# A nanobody against a TonB C-terminal domain

The starting design is a nanobody that lies across a strand and an adjoining loop of its target, a TonB C-terminal domain-containing protein from Pseudomonadota. Every structure and every effect on binding described here comes from computation rather than experiment.

Target sequence: MNNPAPDYPRLSKRLREEGVVVLELVVHKDGSVSQVEVQRSSGYPRLDKAALAAVRNWRYVPATRNGEAIDYRYRQPIEFSLTRAQQ

Starting design: QVQLQESGGGLVQAGGSLRLSCAASGTISDLYIMGWYRQAPGKQREWVAGILSDGVTFYADFVKGRFTISRDNAKNTVFLQMNSLKPEDTAVYYCNRSLQPGGGGSGPWGKGTQVTVSS

Predicted complex (target, then binder):
Amino acid sequence: MNNPAPDYPRLSKRLREEGVVVLELVVHKDGSVSQVEVQRSSGYPRLDKAALAAVRNWRYVPATRNGEAIDYRYRQPIEFSLTRAQQ
Amino acid sequence: QVQLQESGGGLVQAGGSLRLSCAASGTISDLYIMGWYRQAPGKQREWVAGILSDGVTFYADFVKGRFTISRDNAKNTVFLQMNSLKPEDTAVYYCNRSLQPGGGGSGPWGKGTQVTVSS
């Protein structure tokens, strides 16, 4: 699935800011997302903003309960790490 | 660190059923989705189904109601009940965890459990 990772902000790379943002969002029955908010900050507003910008356009597999598609709140962690091979 | 072990595979005729099990050792954060994946010879591994700790489930489109994922939190075990099996379901099935529905597993991958469906 093509949910691209957030762009790592250039200034954050230079300042070596890292962390995990946990976003809370609603996954709709059609796989679209809404109500994307920061539930737990990375500690760096620039990283938090990058995560929000990326996830608002993501698509998800719809959630089900008892065989029926539902809207569901989901907590999406987004990691920004300079020590991983993928950036 | 968490270790996952798959079991329950086997040989069945088309239309048959199997129940796969995934035993987890250690604690899995409630941010992770536990999931089943499969890989047929010559194909890329593909996501099959996922379940959150509160029981909300996610399924790939090809499942079409034939498989049911469930979990027993007390036993730290996730199950995949596979019904109405077809020859194209033949694959090695793996369990793993991921941080988004339908996303790739977060390795490391185990040996998996072979499911073979004869026509």

Numbering is sequential along each chain and follows no antibody scheme. The binder's CDR2 covers the target loop, where T57 hydrogen bonds with target T64 and F58 rests on target V61, P62 and A63. Framework W47 also touches target V61. On the strand, target Y72 meets binder L52, V56 and D54, the last through a hydrogen bond, while target Y74 meets L52 and CDR1 residue I33.

In CDR3, the backbone of L99 hydrogen bonds to target Y74 and Q76, Q100 hydrogen bonds to target N3, and P101 lies against target Y60 and Y74.

Each step applies script-chosen mutations to the current lead, the best design up to that point. Mutations always refer to the binder.

## G103S

With G103S, the binder is predicted to bind more strongly than the starting design. Neither glycine nor serine at this CDR3 position makes a steady contact with the target, so contacts do not explain the gain. Serine may restrict a flexible, glycine-rich loop. G103S is carried forward.

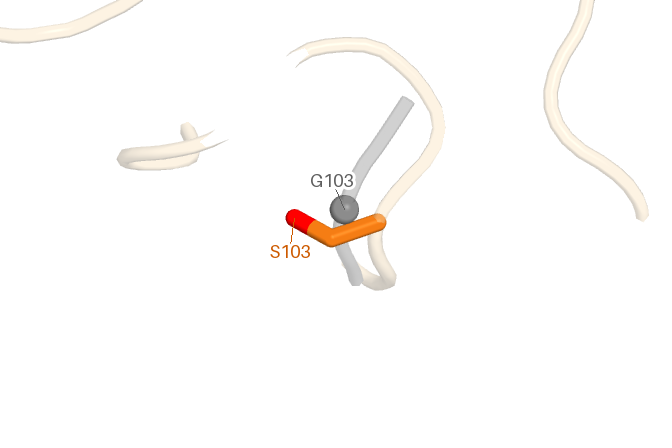
G103S, with no target residue near enough to draw; close-ups show the old side chain in gray, the new one in orange and target residues in blue. Only one of the repeated predictions is pictured each time, with dashes for its possible hydrogen bonds; the discussion ignores those that don't recur across predictions.

## L99S

If L99S is introduced, predicted binding improves greatly. Serine keeps this CDR3 position's backbone hydrogen bonds to target Y74 and Q76 and its contact with target P77. The additions come elsewhere: binder L31 reaches target V22, and binder F58 reaches target Y74. Backbone bonds do not require a large side chain, and a compact one may let the binder settle closer to the strand. L99S joins G103S in the current lead.

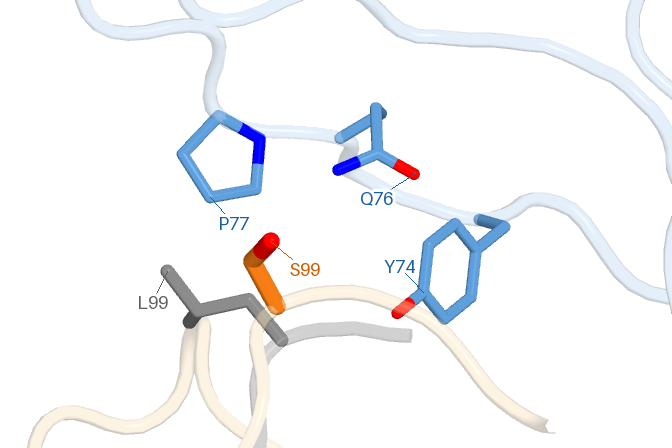
L99S beside target Y74, Q76 and P77.

## S53Y

The S53Y variant's predicted binding falls far below that of the current lead. Neither residue at this CDR2 position holds a target contact, yet binder V56 loses target A63, F58 loses target Y74 and S99 loses target P77. The bulky ring probably acts indirectly, disturbing how the loops sit. S53 stays.

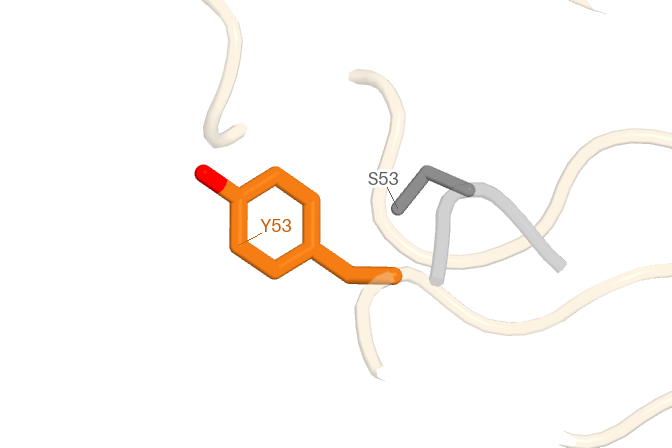
S53Y, with no target residue near enough to draw.

## Y32H/L52F/S99K

Carrying Y32H/L52F/S99K, the binder is expected to bind much more weakly than the current lead. Before the change, Y32 in CDR1 and S99 both touch target P77, and L52 lies against target Y72 and Y74. The variant cannot be placed reliably on the target, so its contacts are unknown. Larger side chains at 52 and 99 could crowd the strand, but no single mutation can be blamed. All three are dropped.

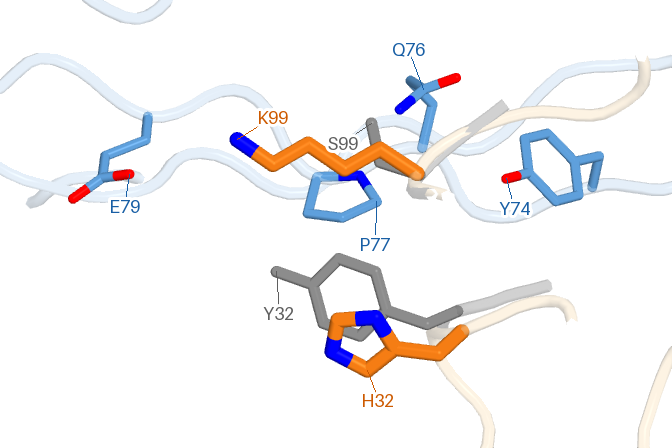
S99K and Y32H with target Y74, Q76, P77 and E79.

## Y32F/F58I/S99R

Introducing Y32F/F58I/S99R sharply weakens predicted binding. Binder F32 lacks the tyrosine's contact with target P77, while R99 keeps the serine's contacts. I58 touches target A63 and Y72 but gives up V61, P62 and Y74.

Binder S53 gains a hydrogen bond to target R75. However, D54 loses both its salt bridge with target R65 and its hydrogen bond to target Y72, and V56 leaves target A63. A loosened CDR2 is a plausible cause, though the mutations cannot be separated. The current lead is unchanged.

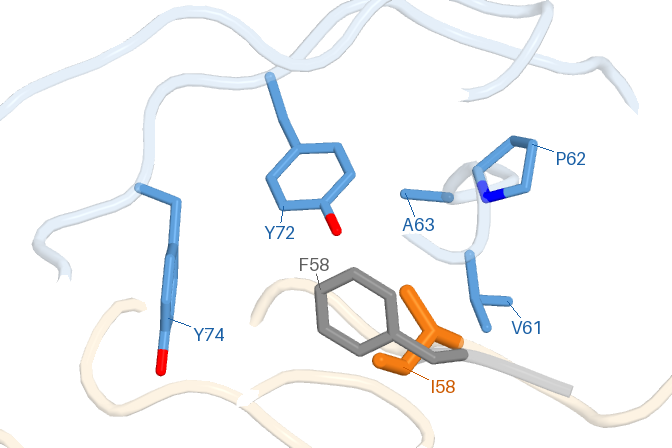
F58I among target V61, P62, A63, Y72 and Y74.

## F58T

In the model, the F58T variant underperforms the current lead by a wide margin. Threonine still touches target V61 and A63 but no longer reaches P62 or Y74. Binder L31 also loses target V22 and R75, and the salt bridge from D54 to target R65 disappears. Phenylalanine's broad ring appears to span the space between the target's loop and strand, which a short, polar side chain cannot do. F58 stays.

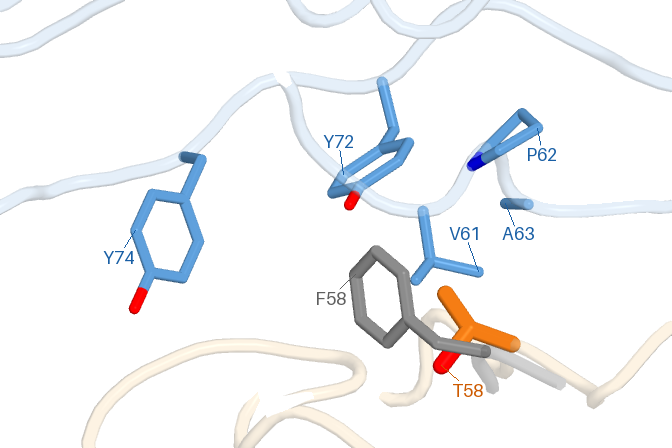
F58T among target V61, P62, A63, Y72 and Y74.

## S99T

With S99T, the binder is predicted to bind more weakly than the current lead. Threonine makes the same contacts as serine with target Y74, Q76 and P77, but binder F58 and P101 both come off target Y74. The extra methyl group branches close to the backbone and may shift CDR3 enough to spoil the packing around that tyrosine. The mutation is not kept.

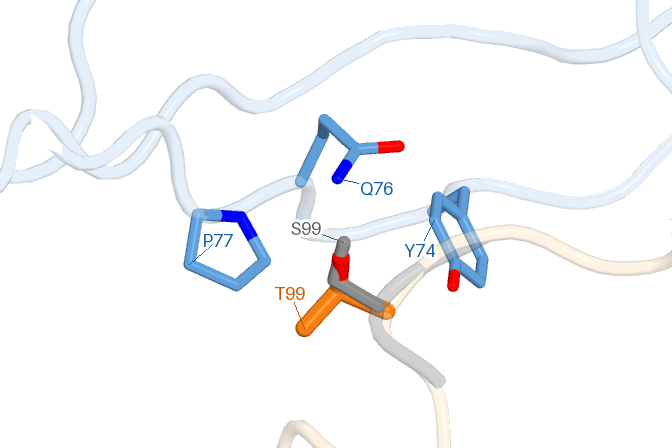
S99T beside target Y74, Q76 and P77.

## D54S

If D54S is introduced, predicted binding weakens greatly. The CDR2 aspartate forms a salt bridge with target R65 and a hydrogen bond to target Y72, whereas serine makes no steady contact here. Binder L52 also loses target Y72, and F58 trades target Y74 for Y72. The longer, charged aspartate probably helps hold this edge of CDR2 in position. D54 stays.

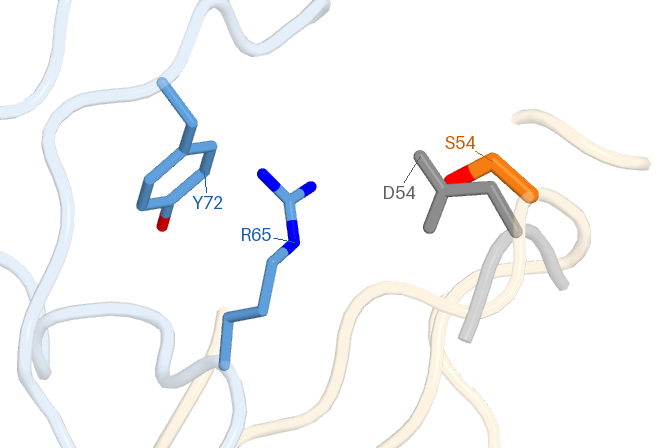
D54S with target R65 and Y72.

## G102F

The G102F variant's predicted binding roughly parallels that of the current lead. The CDR3 glycine only grazes target V61, while phenylalanine spreads over target M1, N3, R59, Y60 and V61. Binder I33 meanwhile loses target Y74. The new packing may be offset by that loss or by the cost of replacing a flexible glycine, so touching more of the target need not help. G102 stays.

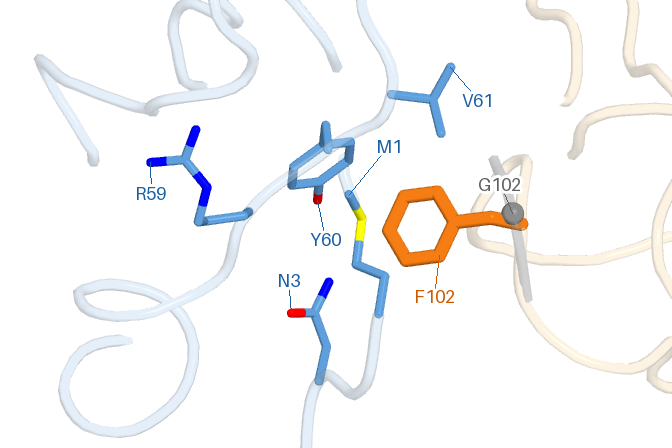
G102F with target M1, N3, R59, Y60 and V61.

## Q100L

Carrying Q100L, the binder is expected to bind more weakly than the current lead. Glutamine hydrogen bonds to target N3 and lies against target W58. Leucine keeps W58 and adds target Y60 but cannot make the hydrogen bond, and binder D54 loses its salt bridge with target R65. These changes do not establish the cause; leucine's branched shape may simply fit poorly against the aromatic rings. The mutation is dropped.

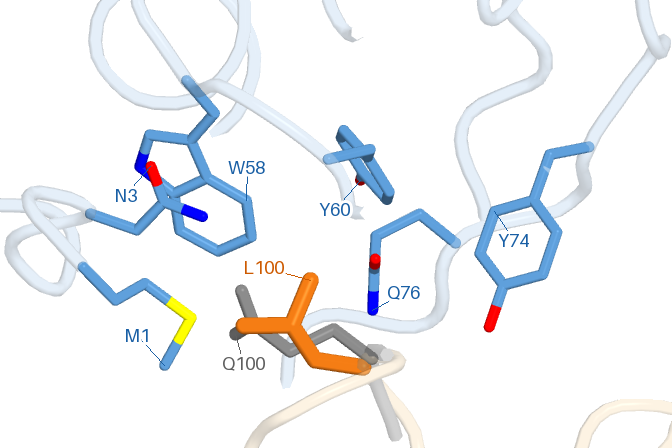
Q100L with target M1, N3, W58, Y60, Y74 and Q76.

## D54S/S99R/S103T

Introducing D54S/S99R/S103T greatly weakens predicted binding. Binder S54 does hydrogen bond to target Y72 this time, though it cannot form the salt bridge with target R65. R99 keeps the backbone bonds to target Y74 and Q76 but loses P77, and T103 only brushes target M1. Binder F58 and P101 both leave target Y74. D54S is costly alone, so the result says little about the other mutations. None is kept.

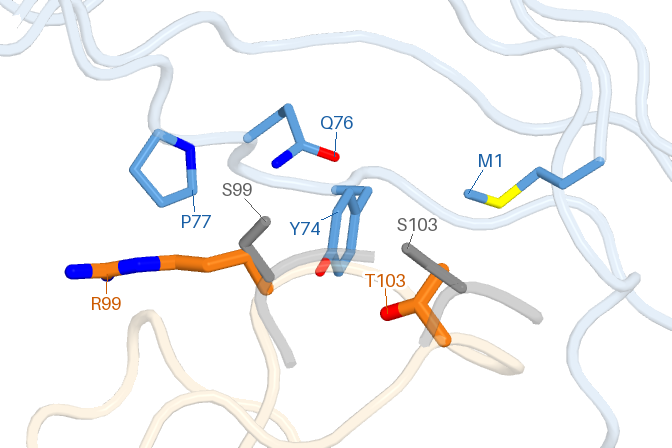
S99R and S103T with target M1, Y74, Q76 and P77.

## Y59S

The Y59S variant is modelled as binding about as well as the current lead. This CDR2 tyrosine lightly touches target V61 and T64, and serine retains only the faint contact with V61. Binder T57 loses some hydrogen bonds to target T64, although their backbone-to-backbone bond survives. The ring seems to contribute little, but removing it brings no gain, and Y59 stays.

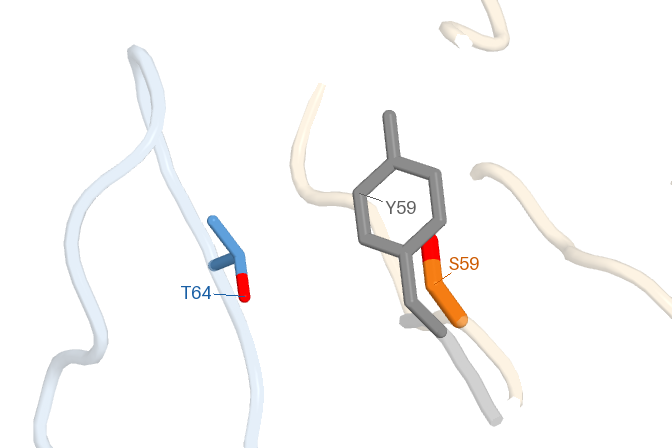
Y59S near target T64.

## Y59H

With Y59H, the binder is predicted to bind about as strongly as the current lead. Histidine skims target V61 and T64 just as tyrosine does. Together with Y59S, this suggests a tolerant position at the rim of the interface. The current lead is unchanged.

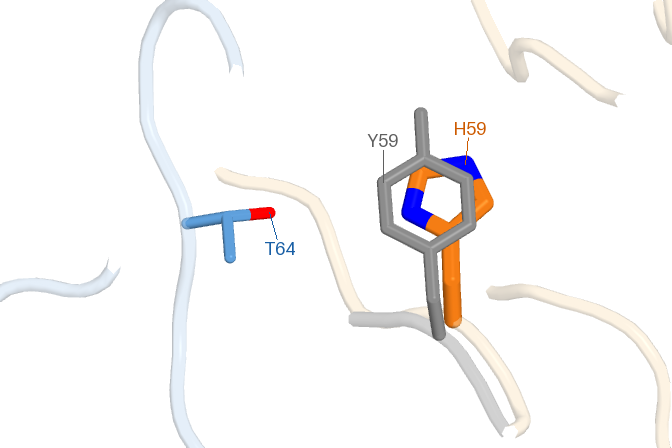
Y59H near target T64.

## T57P/F58V/Y59R

If T57P/F58V/Y59R is introduced, predicted binding drops steeply. No dependable pose emerges, so any explanation rests on the old contacts. Proline has neither the backbone NH nor the hydroxyl that T57 offers target T64. Valine is probably too small to cover target V61, P62, A63 and Y74 as F58 does, while arginine replaces a residue that makes little contact. The effects cannot be separated, and the set is dropped.

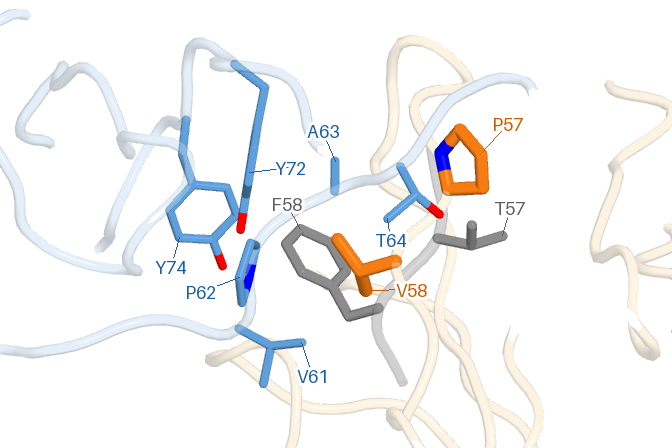
F58V and T57P with target V61, P62, A63, T64, Y72 and Y74.

## L52M/V56Y/F58V

The L52M/V56Y/F58V variant's predicted binding falls far short of the current lead's, and its position on the target is uncertain. In the lead, these CDR2 residues form a hydrophobic patch, with L52 on target Y72 and Y74, V56 on target A63 and Y72, and F58 between loop and strand. Enlarging 56 while shrinking 58 may ruin the fit, even though the patch stays largely nonpolar. None of the mutations is kept.

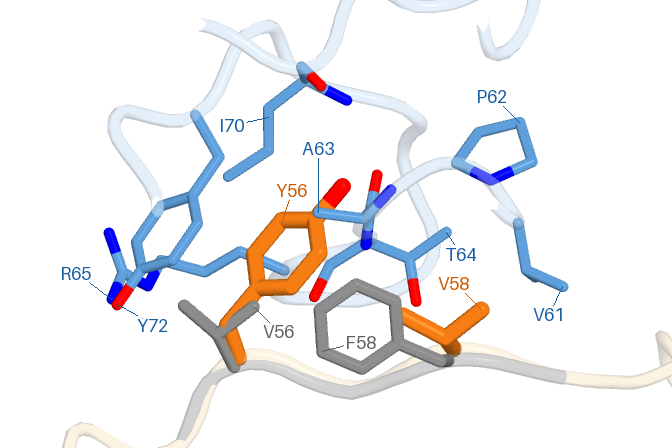
V56Y and F58V, with the variant laid onto the earlier design's pose, beside target V61, P62, A63, T64, R65, I70 and Y72.

## L52N/S99P/Q100M

Carrying L52N/S99P/Q100M, the binder is expected to bind more strongly than the current lead. N52 replaces leucine's packing on target Y72 and Y74 with a hydrogen bond to Y72, and binder F58 now also touches that tyrosine. P99 keeps the backbone bonds to target Y74 and Q76 and the contact with P77. Proline can accept such bonds through its carbonyl, and its compact ring may stiffen CDR3.

M100 gives up the hydrogen bond to target N3 and lies on target W58 and Y60, while binder D54 loses its salt bridge with target R65. Q100L produces the same changes with a weaker prediction, so they cannot alone decide the outcome. Unbranched methionine may fit better, or the gain may come from 52 or 99. All three mutations enter the current lead.

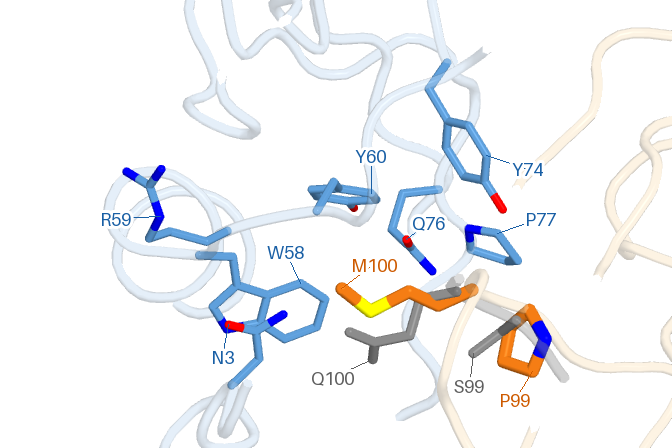
Q100M and S99P with target N3, W58, R59, Y60, Y74, Q76 and P77.

## N52I/F58M/P99V

Introducing N52I/F58M/P99V greatly weakens predicted binding. I52 exchanges the hydrogen bond to target Y72 for packing on Y72 and Y74, and V99 keeps proline's contacts. M58 holds target A63 and Y72 but loses V61, P62 and Y74. The missing ring at 58 and the branching at 99 echo F58T and S99T, though neither is isolated here. The current lead stands.

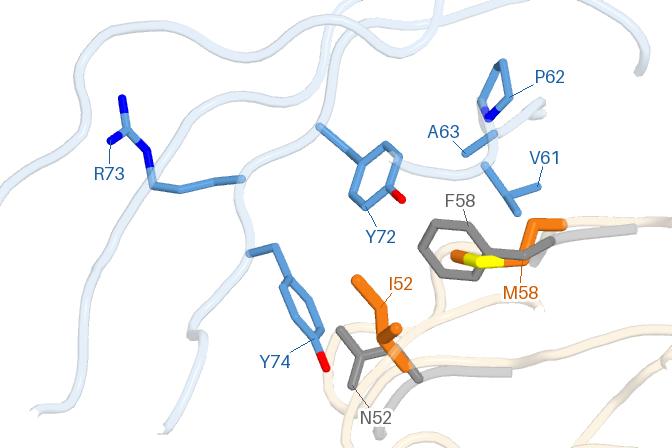
F58M and N52I with target V61, P62, A63, Y72, R73 and Y74.

## D54I/T57I/F58I

The D54I/T57I/F58I variant is predicted to underperform the current lead badly, and it adopts a different pose. Binder I54 leaves target Y72 and only grazes target Y8 and K13. I57 abandons target T64 for a backbone bond with target E79 and packing on E79 and R84, while I58 moves to target A5 and W58. Removing CDR2's polar anchors and its central ring together probably leaves too little to hold the original site. The set is dropped.

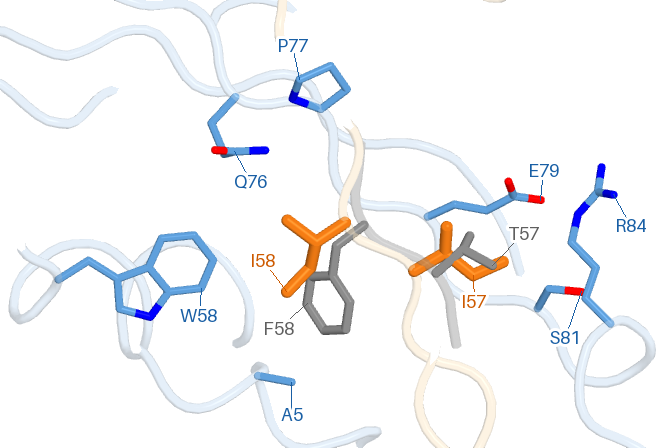
F58I and T57I, with the old binder laid onto the new pose, beside target A5, W58, Q76, P77, E79, S81 and R84.

## The final design

The best design overall is the L52N/S99P/Q100M lead, which differs from the start by L52N/L99P/Q100M/G103S. It is predicted to bind far more strongly than the starting design, and its interface is modelled with confidence.

Final design: QVQLQESGGGLVQAGGSLRLSCAASGTISDLYIMGWYRQAPGKQREWVAGINSDGVTFYADFVKGRFTISRDNAKNTVFLQMNSLKPEDTAVYYCNRSPMPGSGGSGPWGKGTQVTVSS

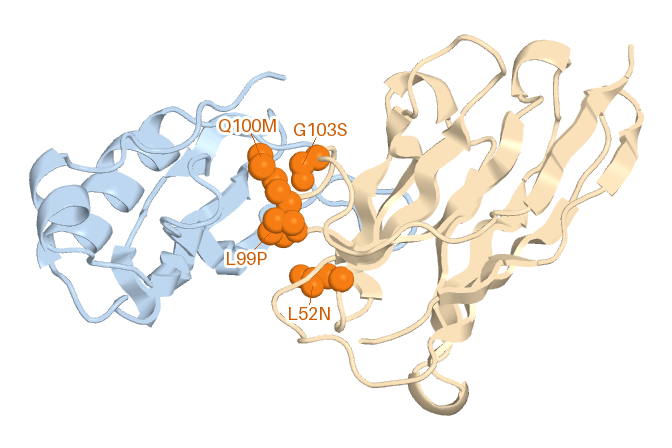
The final complex, with the target in pale blue, the binder in pale orange and the side chains that differ from the start as orange spheres.

## What this target wants from a binder

The predictions favor a binder that grips both the target's V61–T64 loop and its Y72–P77 strand. Binder F58 bridges the two, and every variant lacking its ring fares far worse. Around it, T57 hydrogen bonds with target T64, D54 and N52 offer polar groups to target Y72, and V56 supplies a small hydrophobic side chain against target A63, I70 and Y72. D54 is supported by a single mutation, whereas 52, 56 and 57 change only in combinations.

In CDR3, the predictions favor a compact serine or proline at 99, with its backbone bonded to target Y74 and Q76. Methionine at 100 suits target W58 and Y60 in the final combination, P101 packs against target Y60 and Y74, and serine is preferred to glycine at 103. The final model also has binder D30 in a salt bridge with target R75, L31 on target V22, R75 and P77, I33 on target Y74 and W47 on target V61, none of them tested by mutation.

The changes to avoid, by these predictions, are replacing F58 or D54, placing a bulky ring at 53, putting long or branched side chains at 99, and introducing leucine alone at 100. Positions 59 and 102 tolerate the substitutions tried but bring no predicted gain.